# Nanobody substitutions against Enterococcus thioredoxin

The target is thioredoxin from Enterococcus: MIIPKSIEELAGYAEKGKNVFFFTADWCGDCNFIKPQMPEIEAEFPQFKFIQVDRDEYIDVAAEWNIFGIPSFVVVNDGQELGRLVNKNRKTKDEIAGFLQRVEG

The starting nanobody, numbered sequentially along its chain, is: DVQLVESGGGLVQPGGSLRLSCAASGFTDSTDLLGWFRQAPGKEREFIGAILHKSGSPFYAVSVKGRFTISRDNSKNTLYLQMNSLRPEDTAVYYCAALRVDLRRERMDMYWGQGTLVTVSS

A model of the two together, with the target as the first chain:
């Protein structure tokens, strides 16, 4: 999973490529539940780049994108949002994979 | 619990200024940010700007940067939105919002006021 080192790098992924933005924070219990399972999801969807966005580090991005619940996922292809799974609920691996399949289908 | 009450909305001419207030109460351990959103008729709610609770640092959406200023009076627990150079497209219901991070529950919660109408028209 890619962790942007700057707002410029994050913006680059938002403008180009087929990317899944995973919004998270270290204090988030539901995020820590799904994080160990993310490598399996990434392997199932190799067509996507997975970008981990720390909500606390990139609070302005999270606010502007209306990310007020985590863990959350936003899929963007060449600057166009294809879909989002944004809420504060715990998410399962199957739920995330189903979302990613629907966004592609 | 958390309560947010907006005031100061009204009718203003293009190019004019208006200051909105948000009286906040019921905060407990941690509030991550206090901020402003707006919703124009037929549109989704749009982020305007917020102040980080701990640092007091404001940040703004691109659409209003340079025209709107957010400030806070800690002694009154009041958030302000100073709107300058108003345009007809700024017409919307403006909502005060609070985002609270509850470290004990490892969750975040979003709180909204009831809104105050701002109309920018000749």
């Amino acid at each position: 999973m890619i962790i942007p080192k700057s707002i410029e790098e994050l913006a680059g992924y938002a403008e180009k490529g087929k990317n899944v933005f995973f919004f998270t924070a270290d204090w988030c219990g539901d995020c820590n539940f799904i994080k160990p399972q993310m490598p399996e999801i990434e392997a199932e969807f190799p067509q996507f780049k997975f970008i981990q966005v720390d909500r606390d580090e990139y609070i302005d991005v999270a606010a502007e994108w209306n990310i007020f619940g985590i863990p959350s996922f936003v899929v963007v292809n060449d600057g166009q949002e294809l879909g989002r799974l944004v809420n504060k609920n715990r998410k399962t691996k199957d739920e995330i994979a189903g979302f990613l399949q629907r966004v592609e289908g | 619990d958390v309560q947010l009450v907006e005031s100061g909305g009204g009718l203003v001419q293009p190019g004019g200024s208006l200051r909105l207030s948000c009286a906040a109460s019921g905060f407990t351990d941690s509030t991550d940010l206090l901020g402003w959103f707006r919703q124009a008729p037929g549109k989704e709610r749009e982020f305007i700007g917020a102040i980080l609770h701990k640092s007091g640092s404001p940040f703004y959406a691109v659409s209003v940067k340079g025209r709107f200023t957010i400030s806070r009076d800690n002694s009154k627990n009041t958030l302000y939105l100073q709107m300058n150079s108003l345009r007809p497209e700024d017409t919307a219901v403006y909502y005060c919002a609070a985002l609270r991070v509850d470290l004990r529950r490892e969750r975040m919660d979003m709180y909204w006021g009831q809104g105050t109408l701002v109309t920018v028209s000749s």

Every structure and binding outcome here comes from computation, not from experiment.

## Asp32→Phe

Asp32→Phe, in the binder's CDR1, is predicted to be very harmful. Aspartate forms a salt bridge with target Arg55, despite lying near the like-charged target Asp56. The mutant cannot be placed reliably, but losing that bridge is a plausible cause.

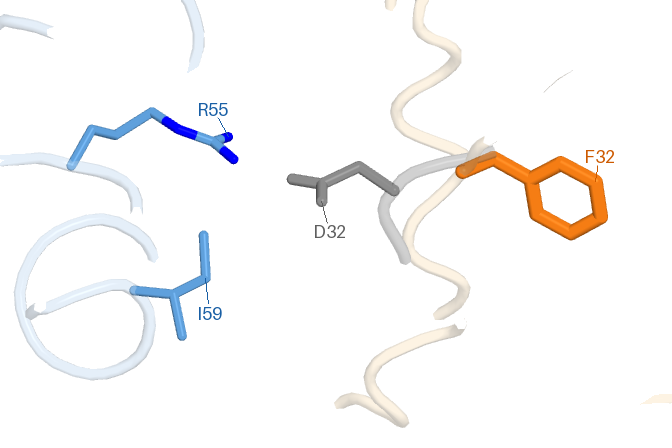
Asp32→Phe laid onto the earlier pose beside target Arg55 and Ile59, with the old side chain gray, the new one orange and target residues blue. Dashes in these pictures mark polar contacts in a single prediction; the text counts only contacts that most of the models share.

## Leu99→Ile and Met108→Val

Predicted affinity falls with Leu99→Ile and Met108→Val, both in CDR3. Leu99 rests against target Phe68, while Met108 nestles among target Trp27, Arg55, Phe68, Gly69 and Ile70. Stiffer, beta-branched side chains may fit poorly here, though the pose is uncertain and neither substitution is isolated.

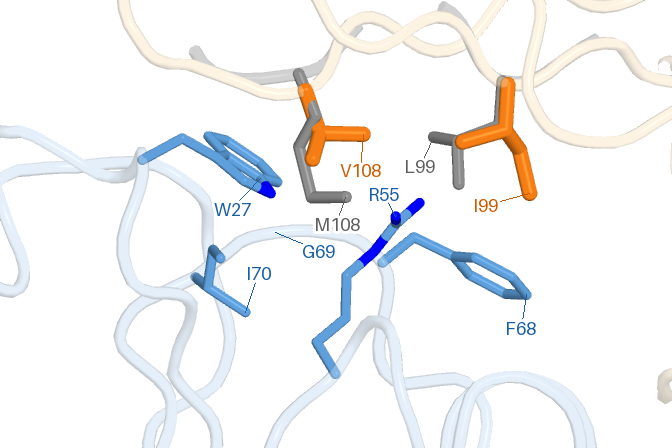
Leu99→Ile and Met108→Val with target Trp27, Arg55, Phe68, Gly69 and Ile70.

## Phe59→Met

Phe59→Met, in CDR2, reduces predicted binding. The binder's ring lies against Ile59, Asp60 and Ala63 on a target helix. No dependable pose emerges for the mutant; a flexible methionine may cover this surface less well than a flat ring.

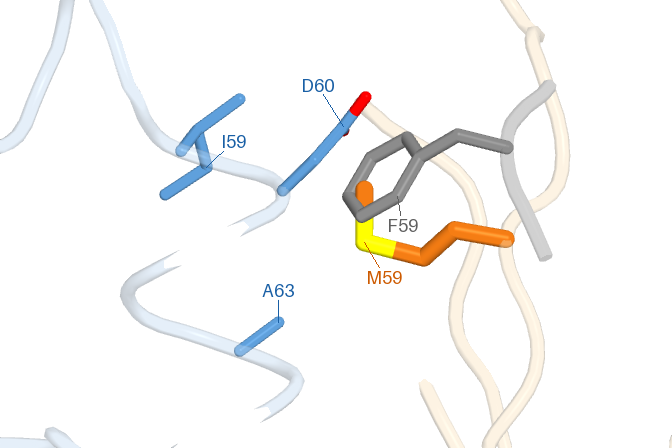
Binder Phe59→Met with target Ile59, Asp60 and Ala63.

## Arg107→Thr

The CDR3 substitution Arg107→Thr is predicted to be harmless, with about the same outcome as the starting design. Arginine pairs with target Asp30 but also sits near the positive target Lys88, whereas threonine only grazes target Trp27. Removing an attraction and a repulsion together may cancel out. The substitution is not kept.

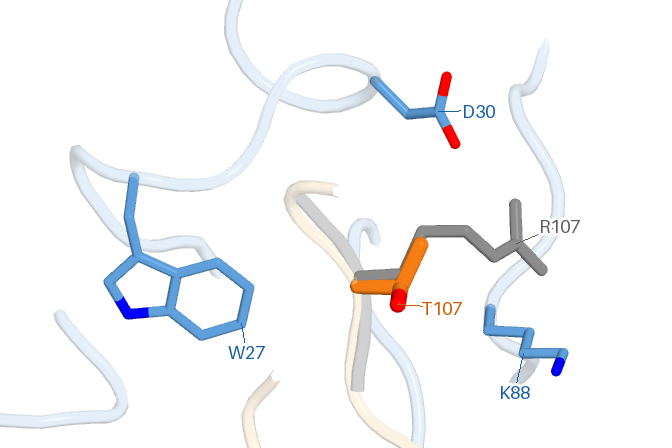
Arg107→Thr with target Trp27, Asp30 and Lys88.

## Glu106→Met and Arg107→Glu

Together, Glu106→Met and Arg107→Glu lower predicted affinity. In the starting CDR3, Glu106 touches target Gly29. Reversing the neighboring charge could turn attraction to target Asp30 into repulsion, but the mutant's placement is unresolved and either substitution could be responsible.

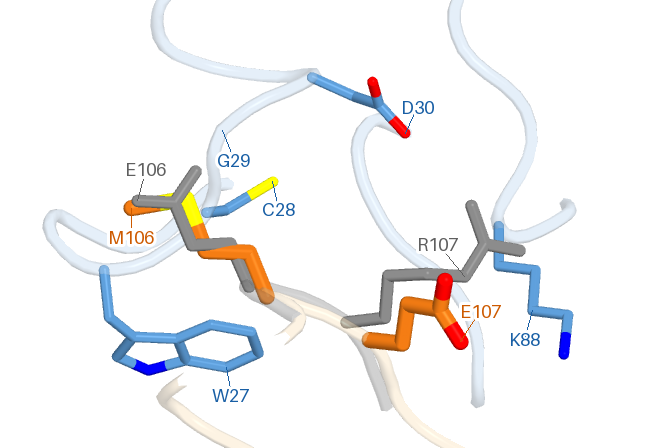
Glu106→Met and Arg107→Glu with target Trp27, Gly29, Asp30 and Lys88.

## Met108→Gln

Met108→Gln is predicted to be harmful. Glutamine is about as long as methionine but brings a polar amide to a site lined by target Trp27, Phe68 and Ile70. Burying that amide is probably costly, although there is no trustworthy pose to confirm it.

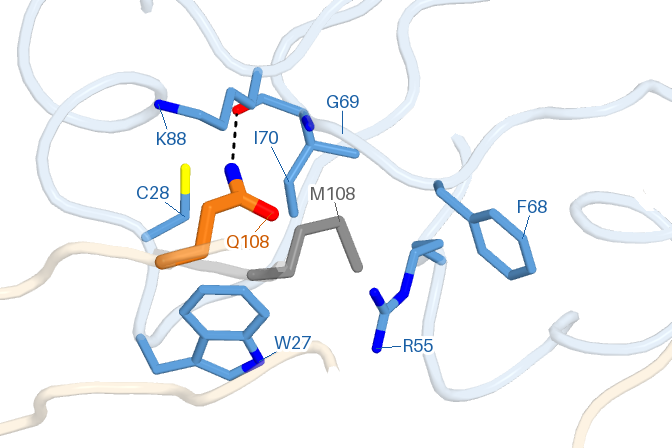
Met108→Gln with target Trp27, Arg55, Phe68, Gly69 and Ile70.

## Glu106→Met

With Glu106→Met alone, predicted affinity falls sharply. Glutamate's contact with target Gly29 hardly explains so large an effect, and the mutant has no reliable pose. The loss is milder when Arg107→Glu accompanies it, which hints that this stretch of CDR3 benefits from a negative charge.

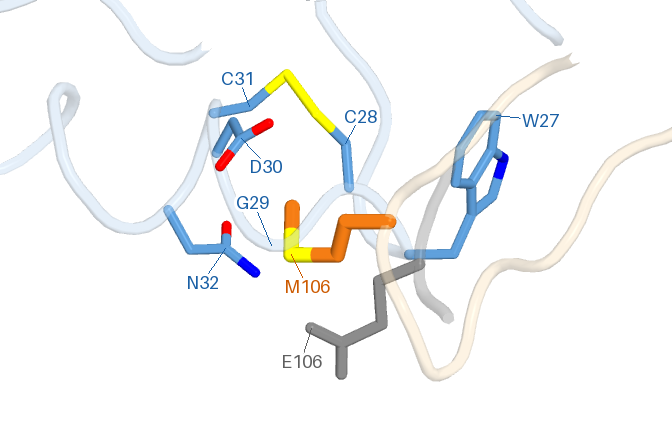
Glu106→Met laid onto the earlier pose, with target residues Trp27 through Asn32.

## Asp32→Glu and Met108→Phe

Predicted binding is reduced by Asp32→Glu with Met108→Phe. The first preserves the charge that pairs with target Arg55, while the second puts a rigid ring where methionine fits between target Trp27 and Phe68. Crowding is possible, but the geometry is uncertain and this mutant cannot separate the two effects.

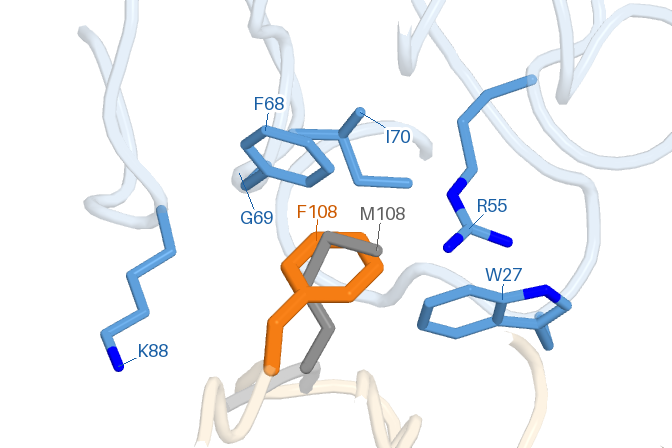
Met108→Phe with target Trp27, Arg55, Phe68, Gly69 and Ile70.

## Leu103→Lys and Arg107→Ser

Predicted affinity rises with Leu103→Lys and Arg107→Ser in CDR3. Lysine keeps leucine's contact with target Trp27 and adds a salt bridge to target Asp56, as suits a hydrocarbon stem with a charged tip. Serine makes no lasting contact, giving up arginine's interactions with target Asp30 and Lys88.

Elsewhere, binder Asp32 is no longer close to target Asp56, and binder Glu106 leaves target Gly29. The new bridge is a likely contributor, though this comparison cannot divide the credit. Both substitutions carry forward in the best design so far.

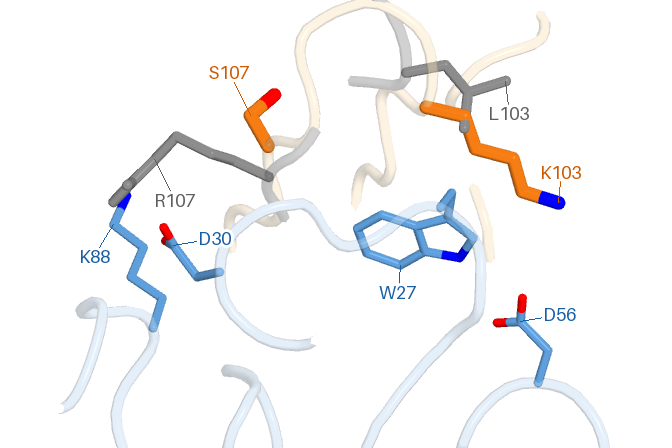
Leu103→Lys and Arg107→Ser with target Trp27, Asp30, Asp56 and Lys88.

## Lys103→Met

Against the best design so far, Lys103→Met is predicted to be harmful. Methionine still lies against target Trp27 but cannot form a salt bridge with target Asp56, suggesting that lysine's charge matters beyond its shape.

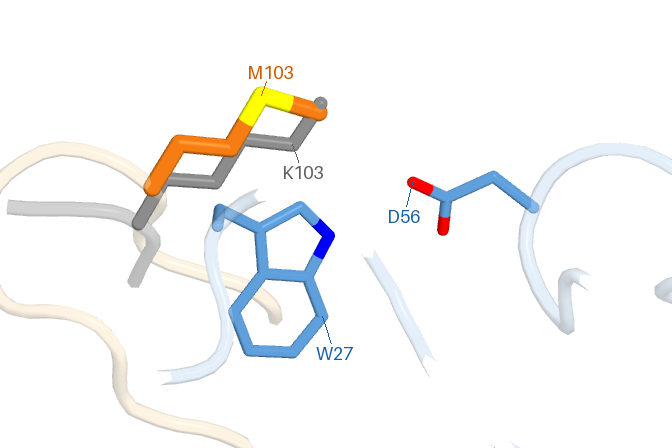
Lys103→Met with target Trp27 and Asp56.

## Lys103→Phe

Lys103→Phe lowers predicted affinity. The ring keeps contact with target Trp27, but the bridge to target Asp56 disappears and binder Asp32 again sits near that acid. Binder Phe59 regains a contact with target Ile59, while binder Leu99 loses target Phe68. Aromatic packing apparently cannot replace the charge pair.

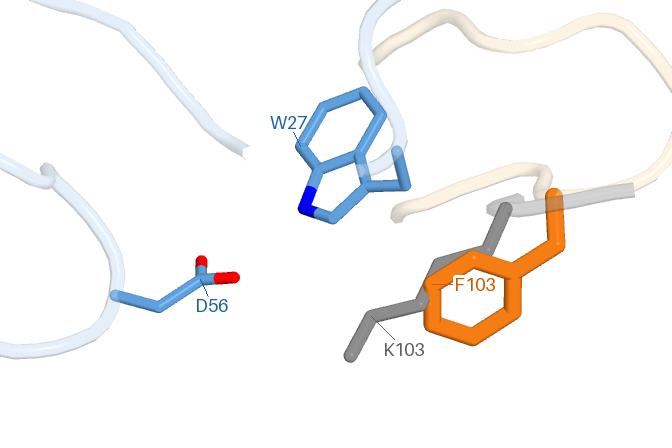
Lys103→Phe with target Trp27 and Asp56.

## Leu99→Glu and Met110→Tyr

Combining Leu99→Glu and Met110→Tyr greatly reduces predicted binding. Both original CDR3 residues make nonpolar contact with target Phe68. A carboxylate beside that ring, a bulkier tyrosine, or both could disrupt the fit; the mutant yields no convincing pose to distinguish them.

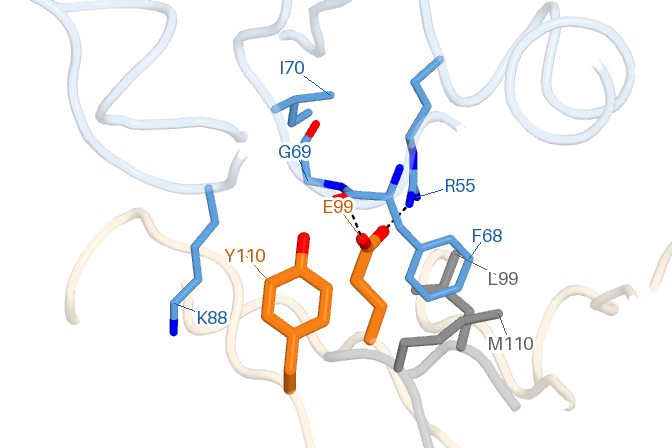
Leu99→Glu and Met110→Tyr with target Arg55, Phe68, Gly69, Ile70 and Lys88.

## Phe59→Arg

Phe59→Arg makes predicted affinity fall steeply. In the best design so far, this ring covers target Asp60 and Ala63. Arginine might seem a natural partner for the aspartate, yet the mutant cannot be positioned with confidence. Taken with the methionine result, this suggests that the ring's shape is what counts.

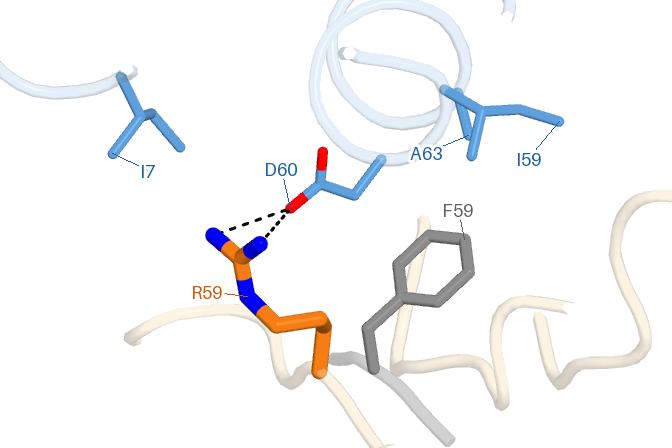
Binder Phe59→Arg with target Ile7, Ile59, Asp60 and Ala63.

## Leu52→Phe

In CDR2, Leu52→Phe is predicted to be harmful. Either side chain touches target Ile59, but the mutant loses the contact between binder Leu99 and target Phe68. The extra bulk gains no new partner and may shift the binder.

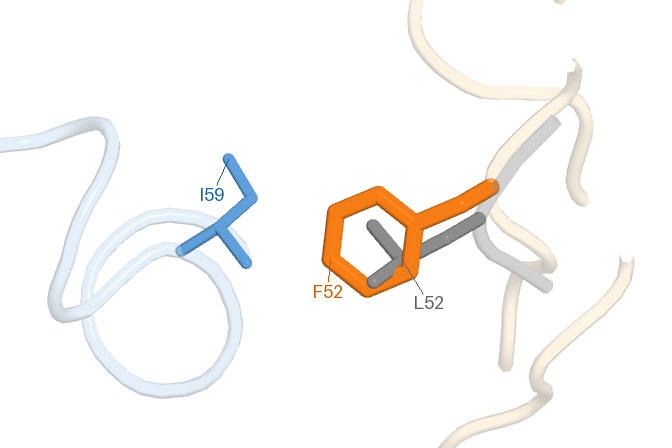
Leu52→Phe with target Ile59.

## Leu33→Tyr

In CDR1, Leu33→Tyr is predicted to be helpful. Leucine touches target Ile59, while tyrosine also reaches target Ala63, one helical turn away. Binder Trp112, in the framework, now meets target Phe68 as binder Leu99 loses it. Broader coverage of the helix plausibly explains the gain, and Tyr33 joins the best design so far.

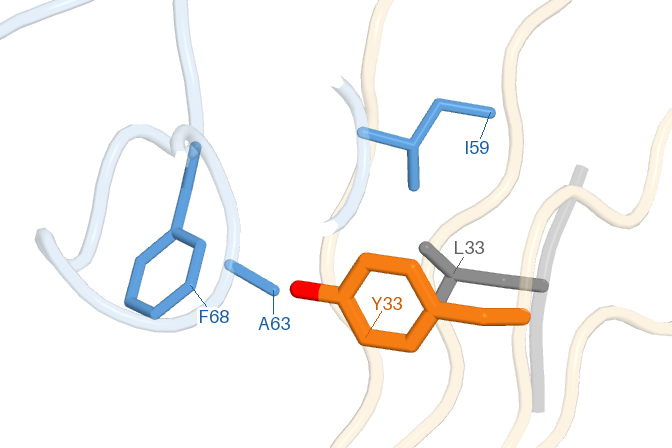
Leu33→Tyr with target Ile59, Ala63 and Phe68.

## Lys103→Leu

Lys103→Leu, which restores the starting residue, greatly reduces predicted binding. The mutant's pose is uncertain, but leucine cannot supply lysine's salt bridge to target Asp56. As with methionine and phenylalanine, the missing positive charge is the likely reason.

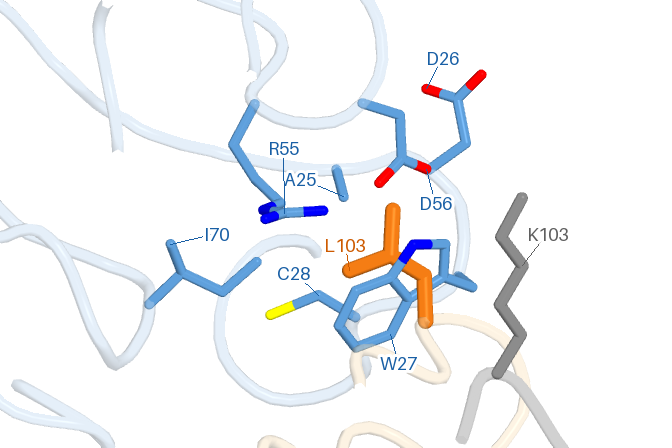
Lys103→Leu laid onto the earlier pose, with target residues including Trp27, Arg55 and Asp56.

## Asp32→Glu

With Asp32→Glu alone, predicted affinity rises greatly. Glutamate keeps the salt bridge to target Arg55 and adds contact with target Ile59, although it comes near the negative target Asp56. Its extra methylene may give enough reach and packing to outweigh that repulsion, and the substitution is kept.

This casts suspicion on Met108→Phe in the earlier pairing, though the surrounding sequence also differs.

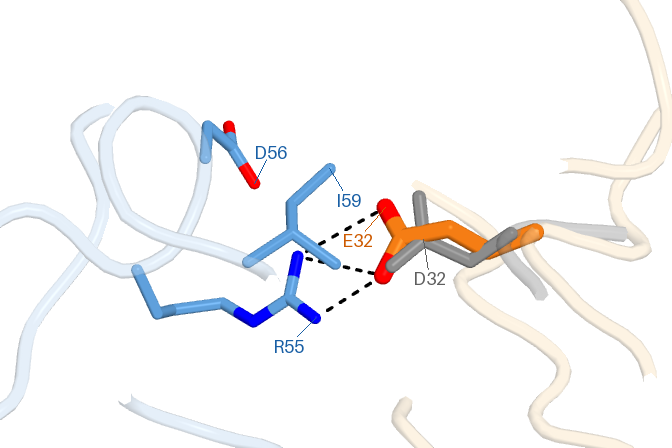
Asp32→Glu with target Arg55, Asp56 and Ile59.

## Asp32→Glu, Leu33→Tyr, Leu103→Lys and Arg107→Ser together

The overall best design carries these four substitutions. Its interface is confidently modelled, and its predicted binding is greatly improved over the start.

Its sequence is: DVQLVESGGGLVQPGGSLRLSCAASGFTDSTEYLGWFRQAPGKEREFIGAILHKSGSPFYAVSVKGRFTISRDNSKNTLYLQMNSLRPEDTAVYYCAALRVDKRRESMDMYWGQGTLVTVSS

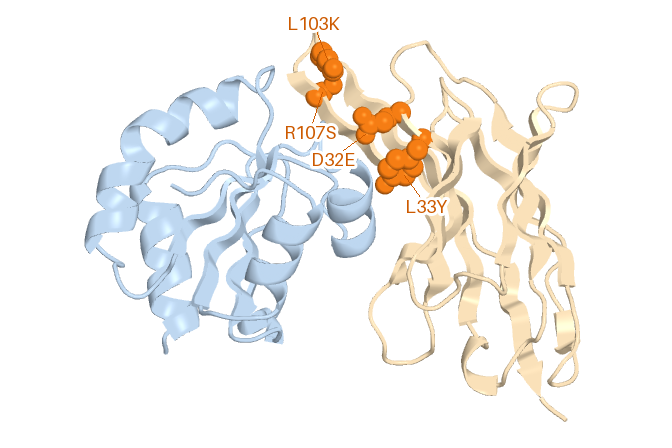
The whole final complex, with the target pale blue, the binder pale orange and side chains that differ from the start as orange spheres.

## What this target wants from a binder

The predictions favor long, charged side chains that pack as well as pair. Binder Glu32 bridges to target Arg55 while touching target Ile59, and binder Lys103 bridges to target Asp56 while lying against target Trp27. Binder Asp109, which is not varied, pairs with target Lys88.

Along the target helix from Ile59 to Glu64, they favor the binder's aromatic Tyr33 and Phe59 and the smaller Leu52, with framework Phe47 alongside. Against the target loops, flexible, nonpolar Met108 makes the binder's broadest contact, while binder Phe37, Met110 and Trp112 gather around target Phe68.

Binder Glu106 is worth keeping: in the final model it touches target Trp27 and hydrogen-bonds to the backbone of target Gly29. Binder position 107 tolerates a small polar residue.

For predicted binding, avoid replacing the binder's charges at 32, 103 or 106 with nonpolar groups, removing the ring at 59, enlarging Leu52 or making 108 polar. Changes at 99 and 110 also call for caution, though they appear only in double mutants.